The target was a bacterial type II toxin-antitoxin system toxin of the RelE/ParE family.

Target sequence: MRIFKTKDFDKDASGNGVPDNALVEAARRAEAGLLDAELGKFLIKQRIARTRSGRSRGFRAIAVFRKNDLAVFVHLFGKNEKSSLSPAEEGTFREAAKIIAALPQDKIAALVAAGEWIEVEQ

Starting nanobody, numbered sequentially like the target: QVQLVETGGGLVQAGGSLRLSCVASGGTSSISAVGWFRQAPGKERDFVAGINFIRGALYYQDSVKGRFTISRDNAKNTVYLQMNSLKPEDTAVYYCKAVLPTRSRSPNYPSVWGRGTLVTVSS

Predicted starting complex, target first:
Amino acid sequence: MRIFKTKDFDKDASGNGVPDNALVEAARRAEAGLLDAELGKFLIKQRIARTRSGRSRGFRAIAVFRKNDLAVFVHLFGKNEKSSLSPAEEGTFREAAKIIAALPQDKIAALVAAGEWIEVEQ
Amino acid sequence: QVQLVETGGGLVQAGGSLRLSCVASGGTSSISAVGWFRQAPGKERDFVAGINFIRGALYYQDSVKGRFTISRDNAKNTVYLQMNSLKPEDTAVYYCKAVLPTRSRSPNYPSVWGRGTLVTVSS
Repeated sequence: MRIFKTKDFDKDASGNGVPDNALVEAARRAEAGLLDAELGKFLIKQRIARTRSGRSRGFRAIAVFRKNDLAVFVHLFGKNEKSSLSPAEEGTFREAAKIIAALPQDKIAALVAAGEWIEVEQ
Repeated sequence: QVQLVETGGGLVQAGGSLRLSCVASGGTSSISAVGWFRQAPGKERDFVAGINFIRGALYYQDSVKGRFTISRDNAKNTVYLQMNSLKPEDTAVYYCKAVLPTRSRSPNYPSVWGRGTLVTVSS
């Protein structure tokens, strides 16, 4: 399975000390069917481990997920933020999930080449 | 046809230990993964720990790493959650979930939930 961050997600993850290996763990757990929430067709909410242990909560993120194929992290909830989307945000992510889940490999490669998506090394 | 029963909940002092059991019955050879989840009053159900039977991988929520251990006894069709150094924040109903295989690419995996077992940690 290939794992990506959007450019905006990468900024937020870096600012909050969320390393790429935490995203890999979250994606592998989702691949096993151990999801925090299913928000729609190919859209999930998943807990992300923090860099430092000893906190009571990890982060939560929204990802576009196609089993055994693709995970794209698109939104990181803030540390003290409720892990829920507004109706407008939910509509936006549902439309993005439909588009992303249908992308051919050459379109994915173009997004990476443009710096809009960053592939997570495993 | 797979059924799950959680046992081992109860009242314990902070710093104490409990071991939860998830006993599976029915067509258990089809189970691909088991996860422990918990729900405190007024909160969303939250992932705690999981085991992938296919790859043998273990997963833990940050707040339980080093305190909780998930393990499996195939002979008894049982998955355990050993909970050490318990804190009042661990108070919740604990559920086990068994994941069944699917060919679908969607995240909607066929799964079965247990009825839950209450863990109360007093200060």

Every structure and outcome described here was computed, and none rests on a binding measurement.

The first candidate carried Y109H in CDR3 and ranked about the same as the starting design, which remained the incumbent. The binder's Tyr109 had hydrogen-bonded to the backbone of target Glu31 and lain against Ala32, Gly33 and Lys67. The smaller histidine kept only the Gly33 and Lys67 contacts, and the binder's Thr102 lost a hydrogen bond to Lys67. New packing by binder Tyr59 and Pro107 may have offset these losses.

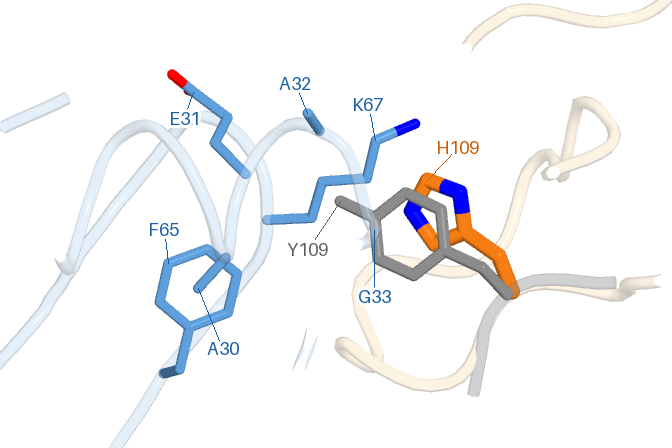
Y109H near target Glu31, Ala32, Gly33 and Lys67, with the old side chain in gray, the new one in orange and the target's residues in blue. Each close-up shows one of several predicted models, with close polar atoms joined by dashes; some don't hold up in repeat predictions, and the text doesn't count them.

Combining G35Y, Y59W and S104D gave a far poorer predicted binder, and all three were dropped. Previously, binder Gly35 in CDR1 had grazed target Leu34, Tyr59 in CDR2 had rested on Arg28, Arg29 and Leu34, and Ser104 in CDR3 had brushed Lys67. The candidate could not be placed reliably on the target, so there were no new contacts to show which substitution was responsible.

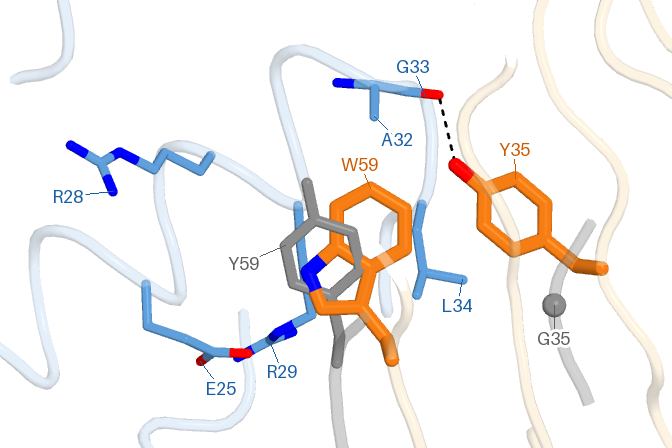
Y59W and G35Y with target Glu25, Arg28, Arg29, Ala32, Gly33 and Leu34.

V34H, in CDR1, left the ranking essentially unchanged and was not kept. Valine and histidine alike made only glancing contact with the target's Leu34, which suggested that this side chain mattered little to the interface. Elsewhere, one salt bridge formed (binder Arg55 to target Glu31) and another disappeared (binder Glu44 to target Arg60).

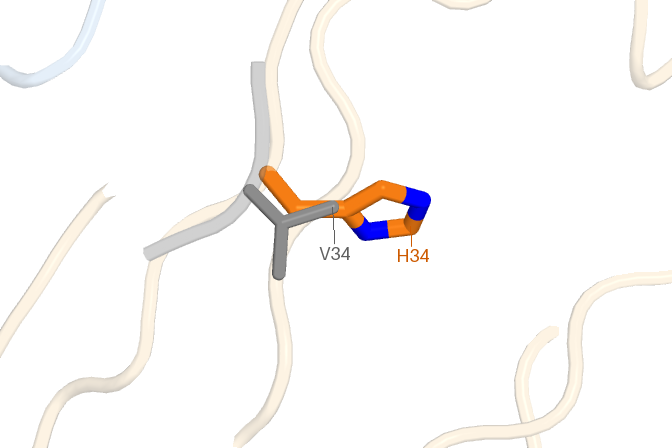
V34H, with no target residue close enough to be drawn.

With Y59W alone, predicted binding was stronger, and this candidate became the incumbent. Tryptophan kept the tyrosine's contacts with target Arg28, Arg29 and Leu34 and extended them to Glu25 and Ala32. Although several of these residues are charged, the stems of arginine and glutamate offer nonpolar surface, and arginine also stacks well on aromatic rings. The larger indole probably covered this helical patch more fully.

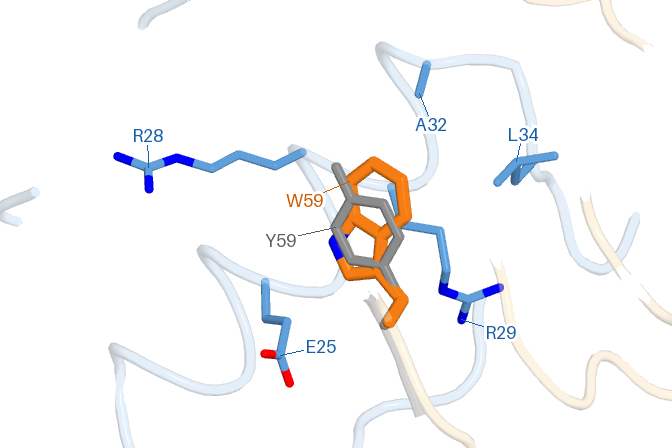
Y59W with target Glu25, Arg28, Arg29, Ala32 and Leu34.

G50S, in CDR2, ranked far worse and was discarded. The binder's Gly50 had only just reached target Leu34, and with serine no dependable binding mode emerged. Glycine may have been leaving room for the leucine or for neighbouring binder side chains, so that even a small addition caused crowding.

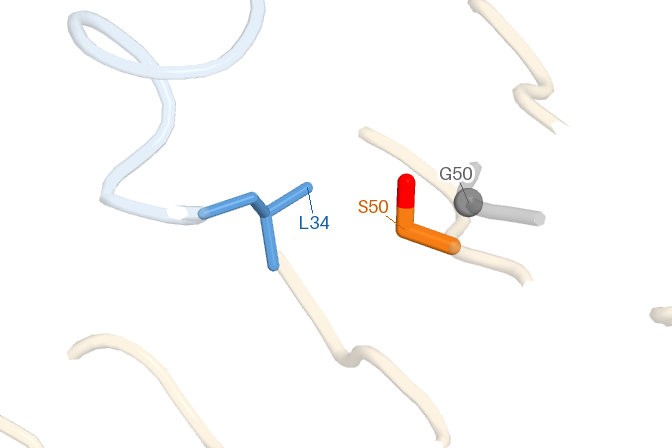
G50S beside target Leu34.

The next candidate joined V34I in CDR1 with V99L and T102N in CDR3. Its predicted binding was much weaker, and the incumbent stood. Binder Val34 had been marginal, but Val99 had sat against target Gly33, and the backbone of Thr102 had hydrogen-bonded to Lys67. These substitutions were chemically mild, yet the model found no convincing complex, and the loss could not be assigned to any one of them.

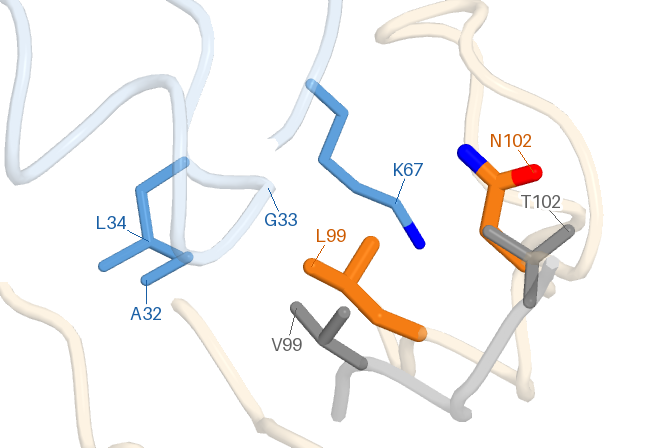
V99L and T102N with target Ala32, Gly33, Leu34 and Lys67.

S104D on its own ranked level with the incumbent and was set aside. Aspartate could in principle pair with the target's Lys67, but here it stayed at the fringe of that residue, as serine had. Since neither this substitution nor Y59W had done harm singly, G35Y became the likeliest cause of the second candidate's result, though it was never tested alone.

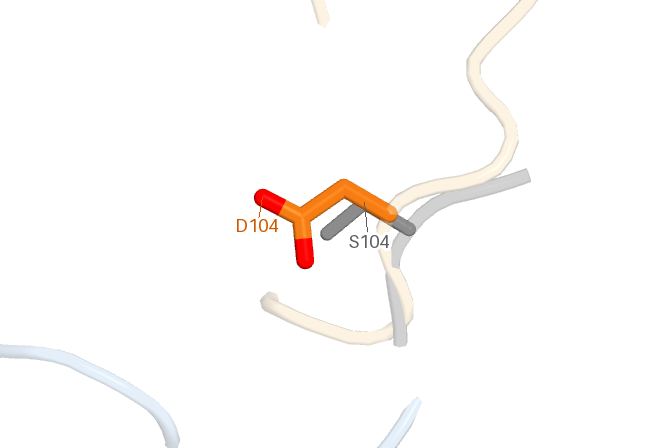
S104D, with no target residue near enough to be shown.

V99D produced a much poorer predicted binder and went no further. The binder's valine had packed against target Gly33, whereas the aspartate variant had no trustworthy docked structure. A carboxylate pressed against a glycine would give up its water without gaining a countercharge, a plausible reason for the drop.

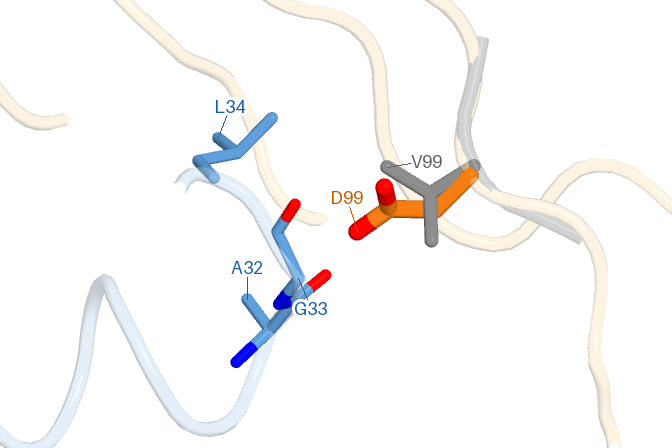
V99D laid onto the earlier design's pose, with target Ala32, Gly33 and Leu34.

Predicted binding was far weaker with W59N, so tryptophan stayed. Of the target patch spanning Glu25, Arg28, Arg29, Ala32 and Leu34, the short, polar asparagine reached only Arg29. The binder's Arg55 also came close to the like-charged Arg28, and CDR3 lost contacts with Glu38. The order at position 59, tryptophan above tyrosine above asparagine, was consistent with a need for broad aromatic surface.

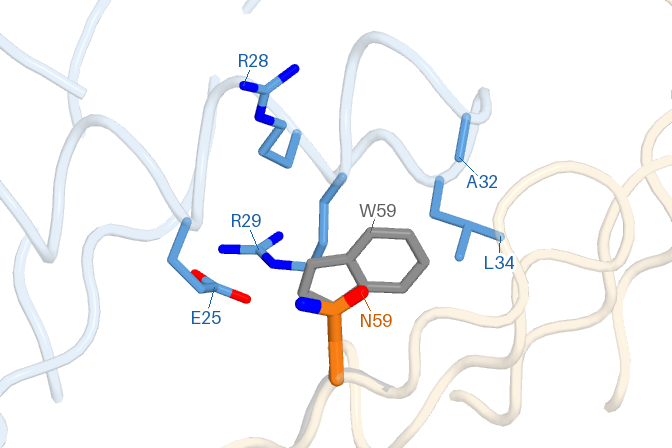
W59N with target Glu25, Arg28, Arg29, Ala32 and Leu34.

G50F, T102D and R105E together ranked far worse and were rejected. Binder Gly50 had bordered target Leu34, and both Thr102 and Arg105 had made backbone hydrogen bonds with Lys67. Arg105 had also lain against the like-charged Arg66 and, in the starting design, formed a salt bridge with Asp69. No reliable complex was obtained. Given the result with serine, phenylalanine at position 50 might have been enough to explain this, but the two acidic substitutions could not be cleared.

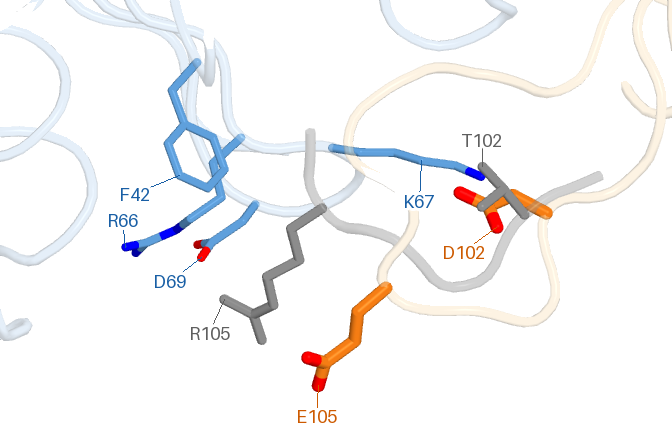
R105E and T102D laid onto the earlier design's pose, with target Phe42, Arg66, Lys67 and Asp69.

S106D, in CDR3, made no appreciable difference to the ranking and was not adopted. Serine had lightly touched target Glu38, Lys41, Phe42 and Lys67, while aspartate placed its negative charge near Glu38. Binder Pro107 and Asn108 lost contacts with that glutamate, Thr102 lost its bond to Lys67, and Arg105 gained packing on Asp69. These mostly unfavorable changes did not account for the level outcome.

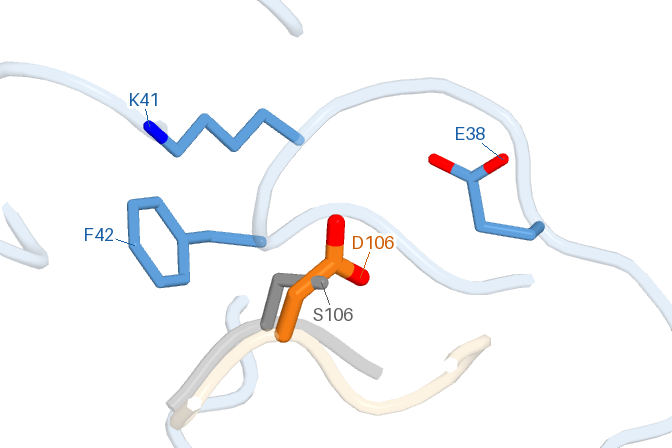
S106D with target Glu38, Lys41 and Phe42.

Three CDR3 substitutions, T102S, N108Y and Y109H, yielded a better predicted binder, and all passed into the new incumbent. Asn108 had contacted only target Glu38. Tyr108 packed against Leu35, Glu38, Ile44 and Phe65 and hydrogen-bonded to the backbone of Gly40, Phe42 and Leu43, a setting well suited to a nonpolar ring tipped with a hydroxyl. His109 preserved the tyrosine's contacts, including the bond to the Glu31 backbone. Ser102 bonded to and packed against Lys67, and backbone bonds to that lysine now came from binder Ser106 and Pro107 instead of Arg105. Tyr108 showed the most conspicuous change, but no candidate isolated it, so the gain belonged to the set.

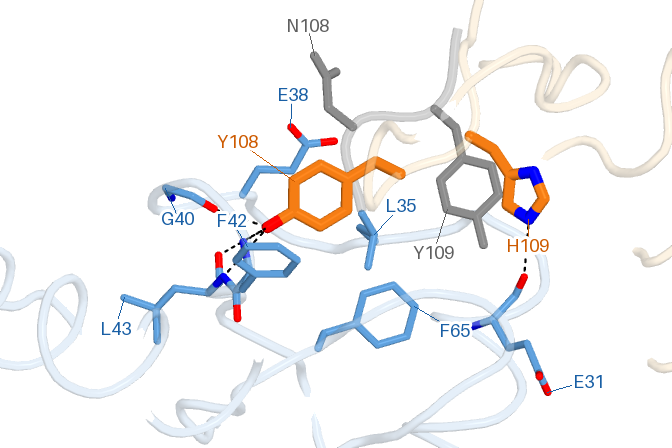
N108Y and Y109H with target Glu31, Leu35, Glu38, Gly40, Phe42, Leu43 and Phe65.

S102R weakened predicted binding, and serine was retained. Where serine had hydrogen-bonded to target Lys67, arginine brought a second positive charge alongside it. The bonds from binder Ser106 and Pro107 to Lys67 also vanished, suggesting that repulsion or bulk had unsettled the loop.

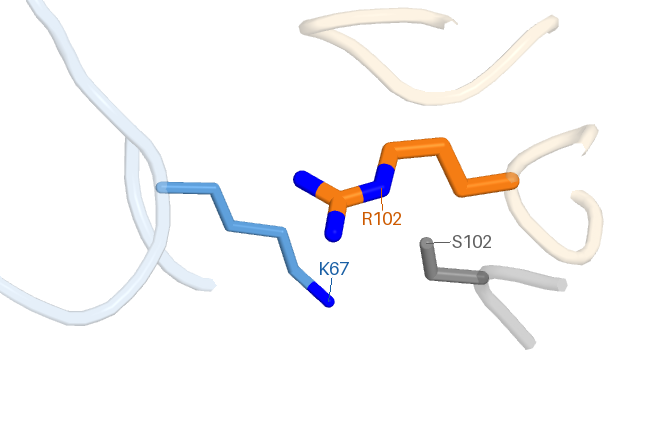
S102R beside target Lys67.

S104D was then tried on the current incumbent, ranked better, and was carried forward. Ser104 had scarcely touched target Lys67, but Asp104 made both a salt bridge and a backbone hydrogen bond with it, while binder Ser102 gave up its packing there. The same substitution had been neutral earlier. The intervening CDR3 changes had presumably brought position 104 within reach of the lysine, a reminder that a substitution's value can depend on its neighbours.

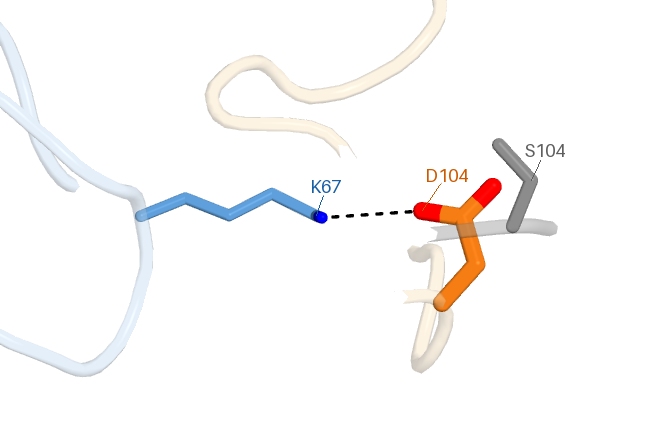
S104D beside target Lys67.

The S106T candidate was a poorer predicted binder and did not displace the incumbent. The backbone of binder Ser106 had hydrogen-bonded to target Lys67. Threonine packed against Lys41 and Phe42 instead, and the salt bridge from Asp104 was lost. Branching next to the backbone may have shifted the loop, which would fit the earlier tolerance of unbranched aspartate, although that was in a different CDR3.

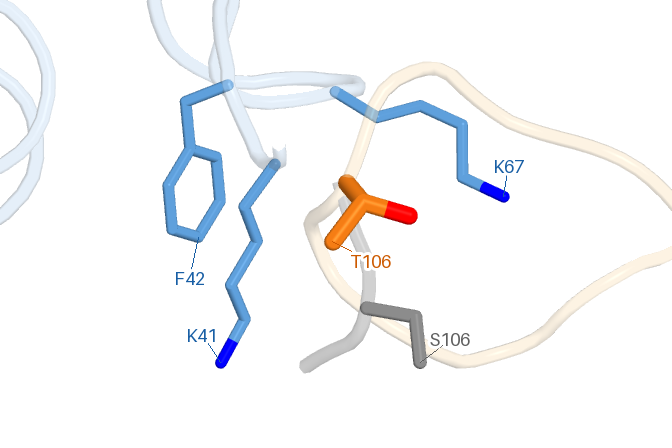
S106T with target Lys41, Phe42 and Lys67.

R103S, also in CDR3, ranked worse and was abandoned. Neither arginine nor serine made consistent contact with the target, so direct interactions did not explain the result. The salt bridge between binder Asp104 and target Lys67 disappeared, however, hinting that Arg103 helped hold the loop in shape.

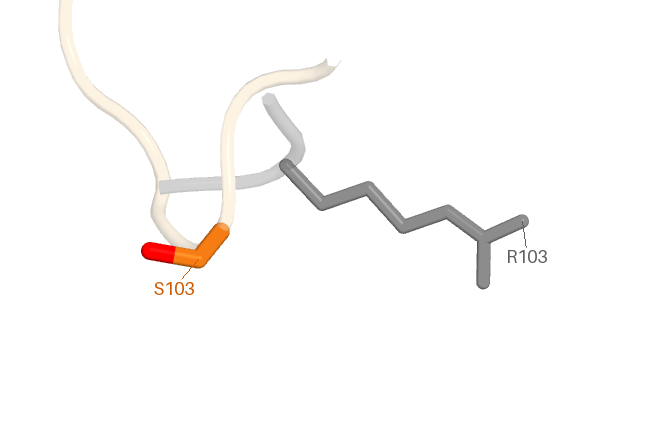
R103S, with the old binder laid onto the new pose and no target residue close enough to be drawn.

With R105L, predicted binding was far weaker, and the incumbent was kept. The only notable interaction of binder Arg105 had been its proximity to the like-charged target Arg66, and leucine made no lasting contact at all. Removing that repulsion might have seemed helpful, but the Asp104 salt bridge and the Pro107 backbone bond to Lys67 were both lost, as was the packing of binder Val99 on target Leu34. This arginine, too, may have served the loop's conformation.

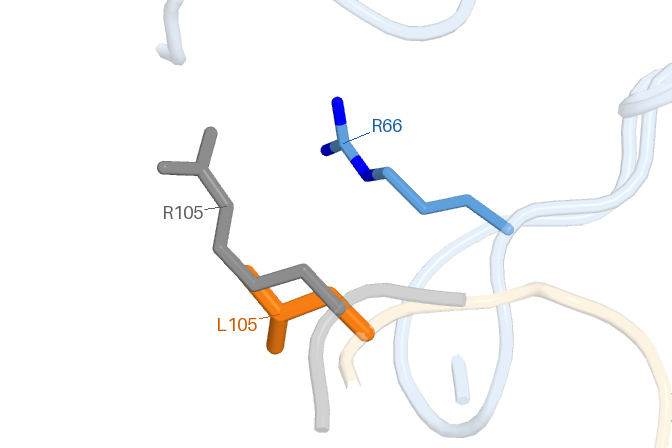
R105L near target Arg66.

The best design overall was therefore the incumbent carrying Y59W, T102S, S104D, N108Y and Y109H. It ranked far better than the starting nanobody, and its interface was predicted with confidence.

Final sequence: QVQLVETGGGLVQAGGSLRLSCVASGGTSSISAVGWFRQAPGKERDFVAGINFIRGALWYQDSVKGRFTISRDNAKNTVYLQMNSLKPEDTAVYYCKAVLPSRDRSPYHPSVWGRGTLVTVSS

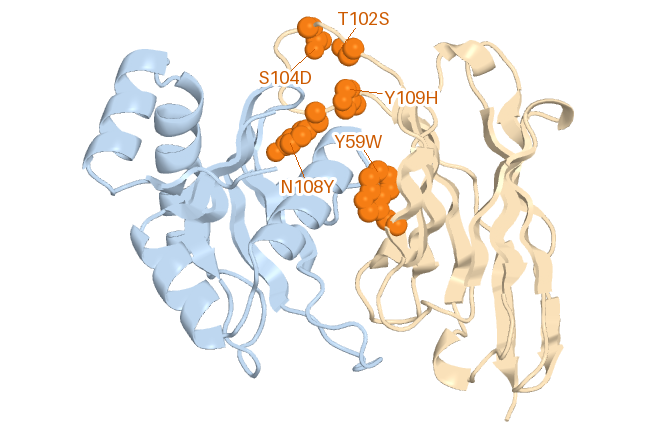
The whole final complex, with the target in pale blue, the binder in pale orange and the side chains that differ from the start as orange spheres.

Against this target, the predictions favored a large aromatic residue, preferably tryptophan, at binder position 59 to cover target Arg28, Arg29, Ala32 and Leu34. Binder Phe37, Phe47 and Val99 added nonpolar packing around that leucine, Lys97 bonded to the target's Gly33 backbone, and framework Asp46 paired with target Arg47. In CDR3 they favored, as a group, serine at 102, tyrosine at 108 against target Leu35, Ile44 and Phe65, and histidine at 109, where tyrosine had done about as well. With that loop in place, aspartate at 104 was preferred, pairing with target Lys67 while the backbone of binder residues 104, 106 and 107 bonded to the same residue.

The predictions argued against a small polar residue at binder position 59, an acid at 99, a positive charge at 102, threonine at 106, and any enlargement of Gly50 or, less certainly, Gly35. They also favored leaving Arg103 and Arg105 in place, since replacing either cost the salt bridge to target Lys67, however little they appeared to contribute directly.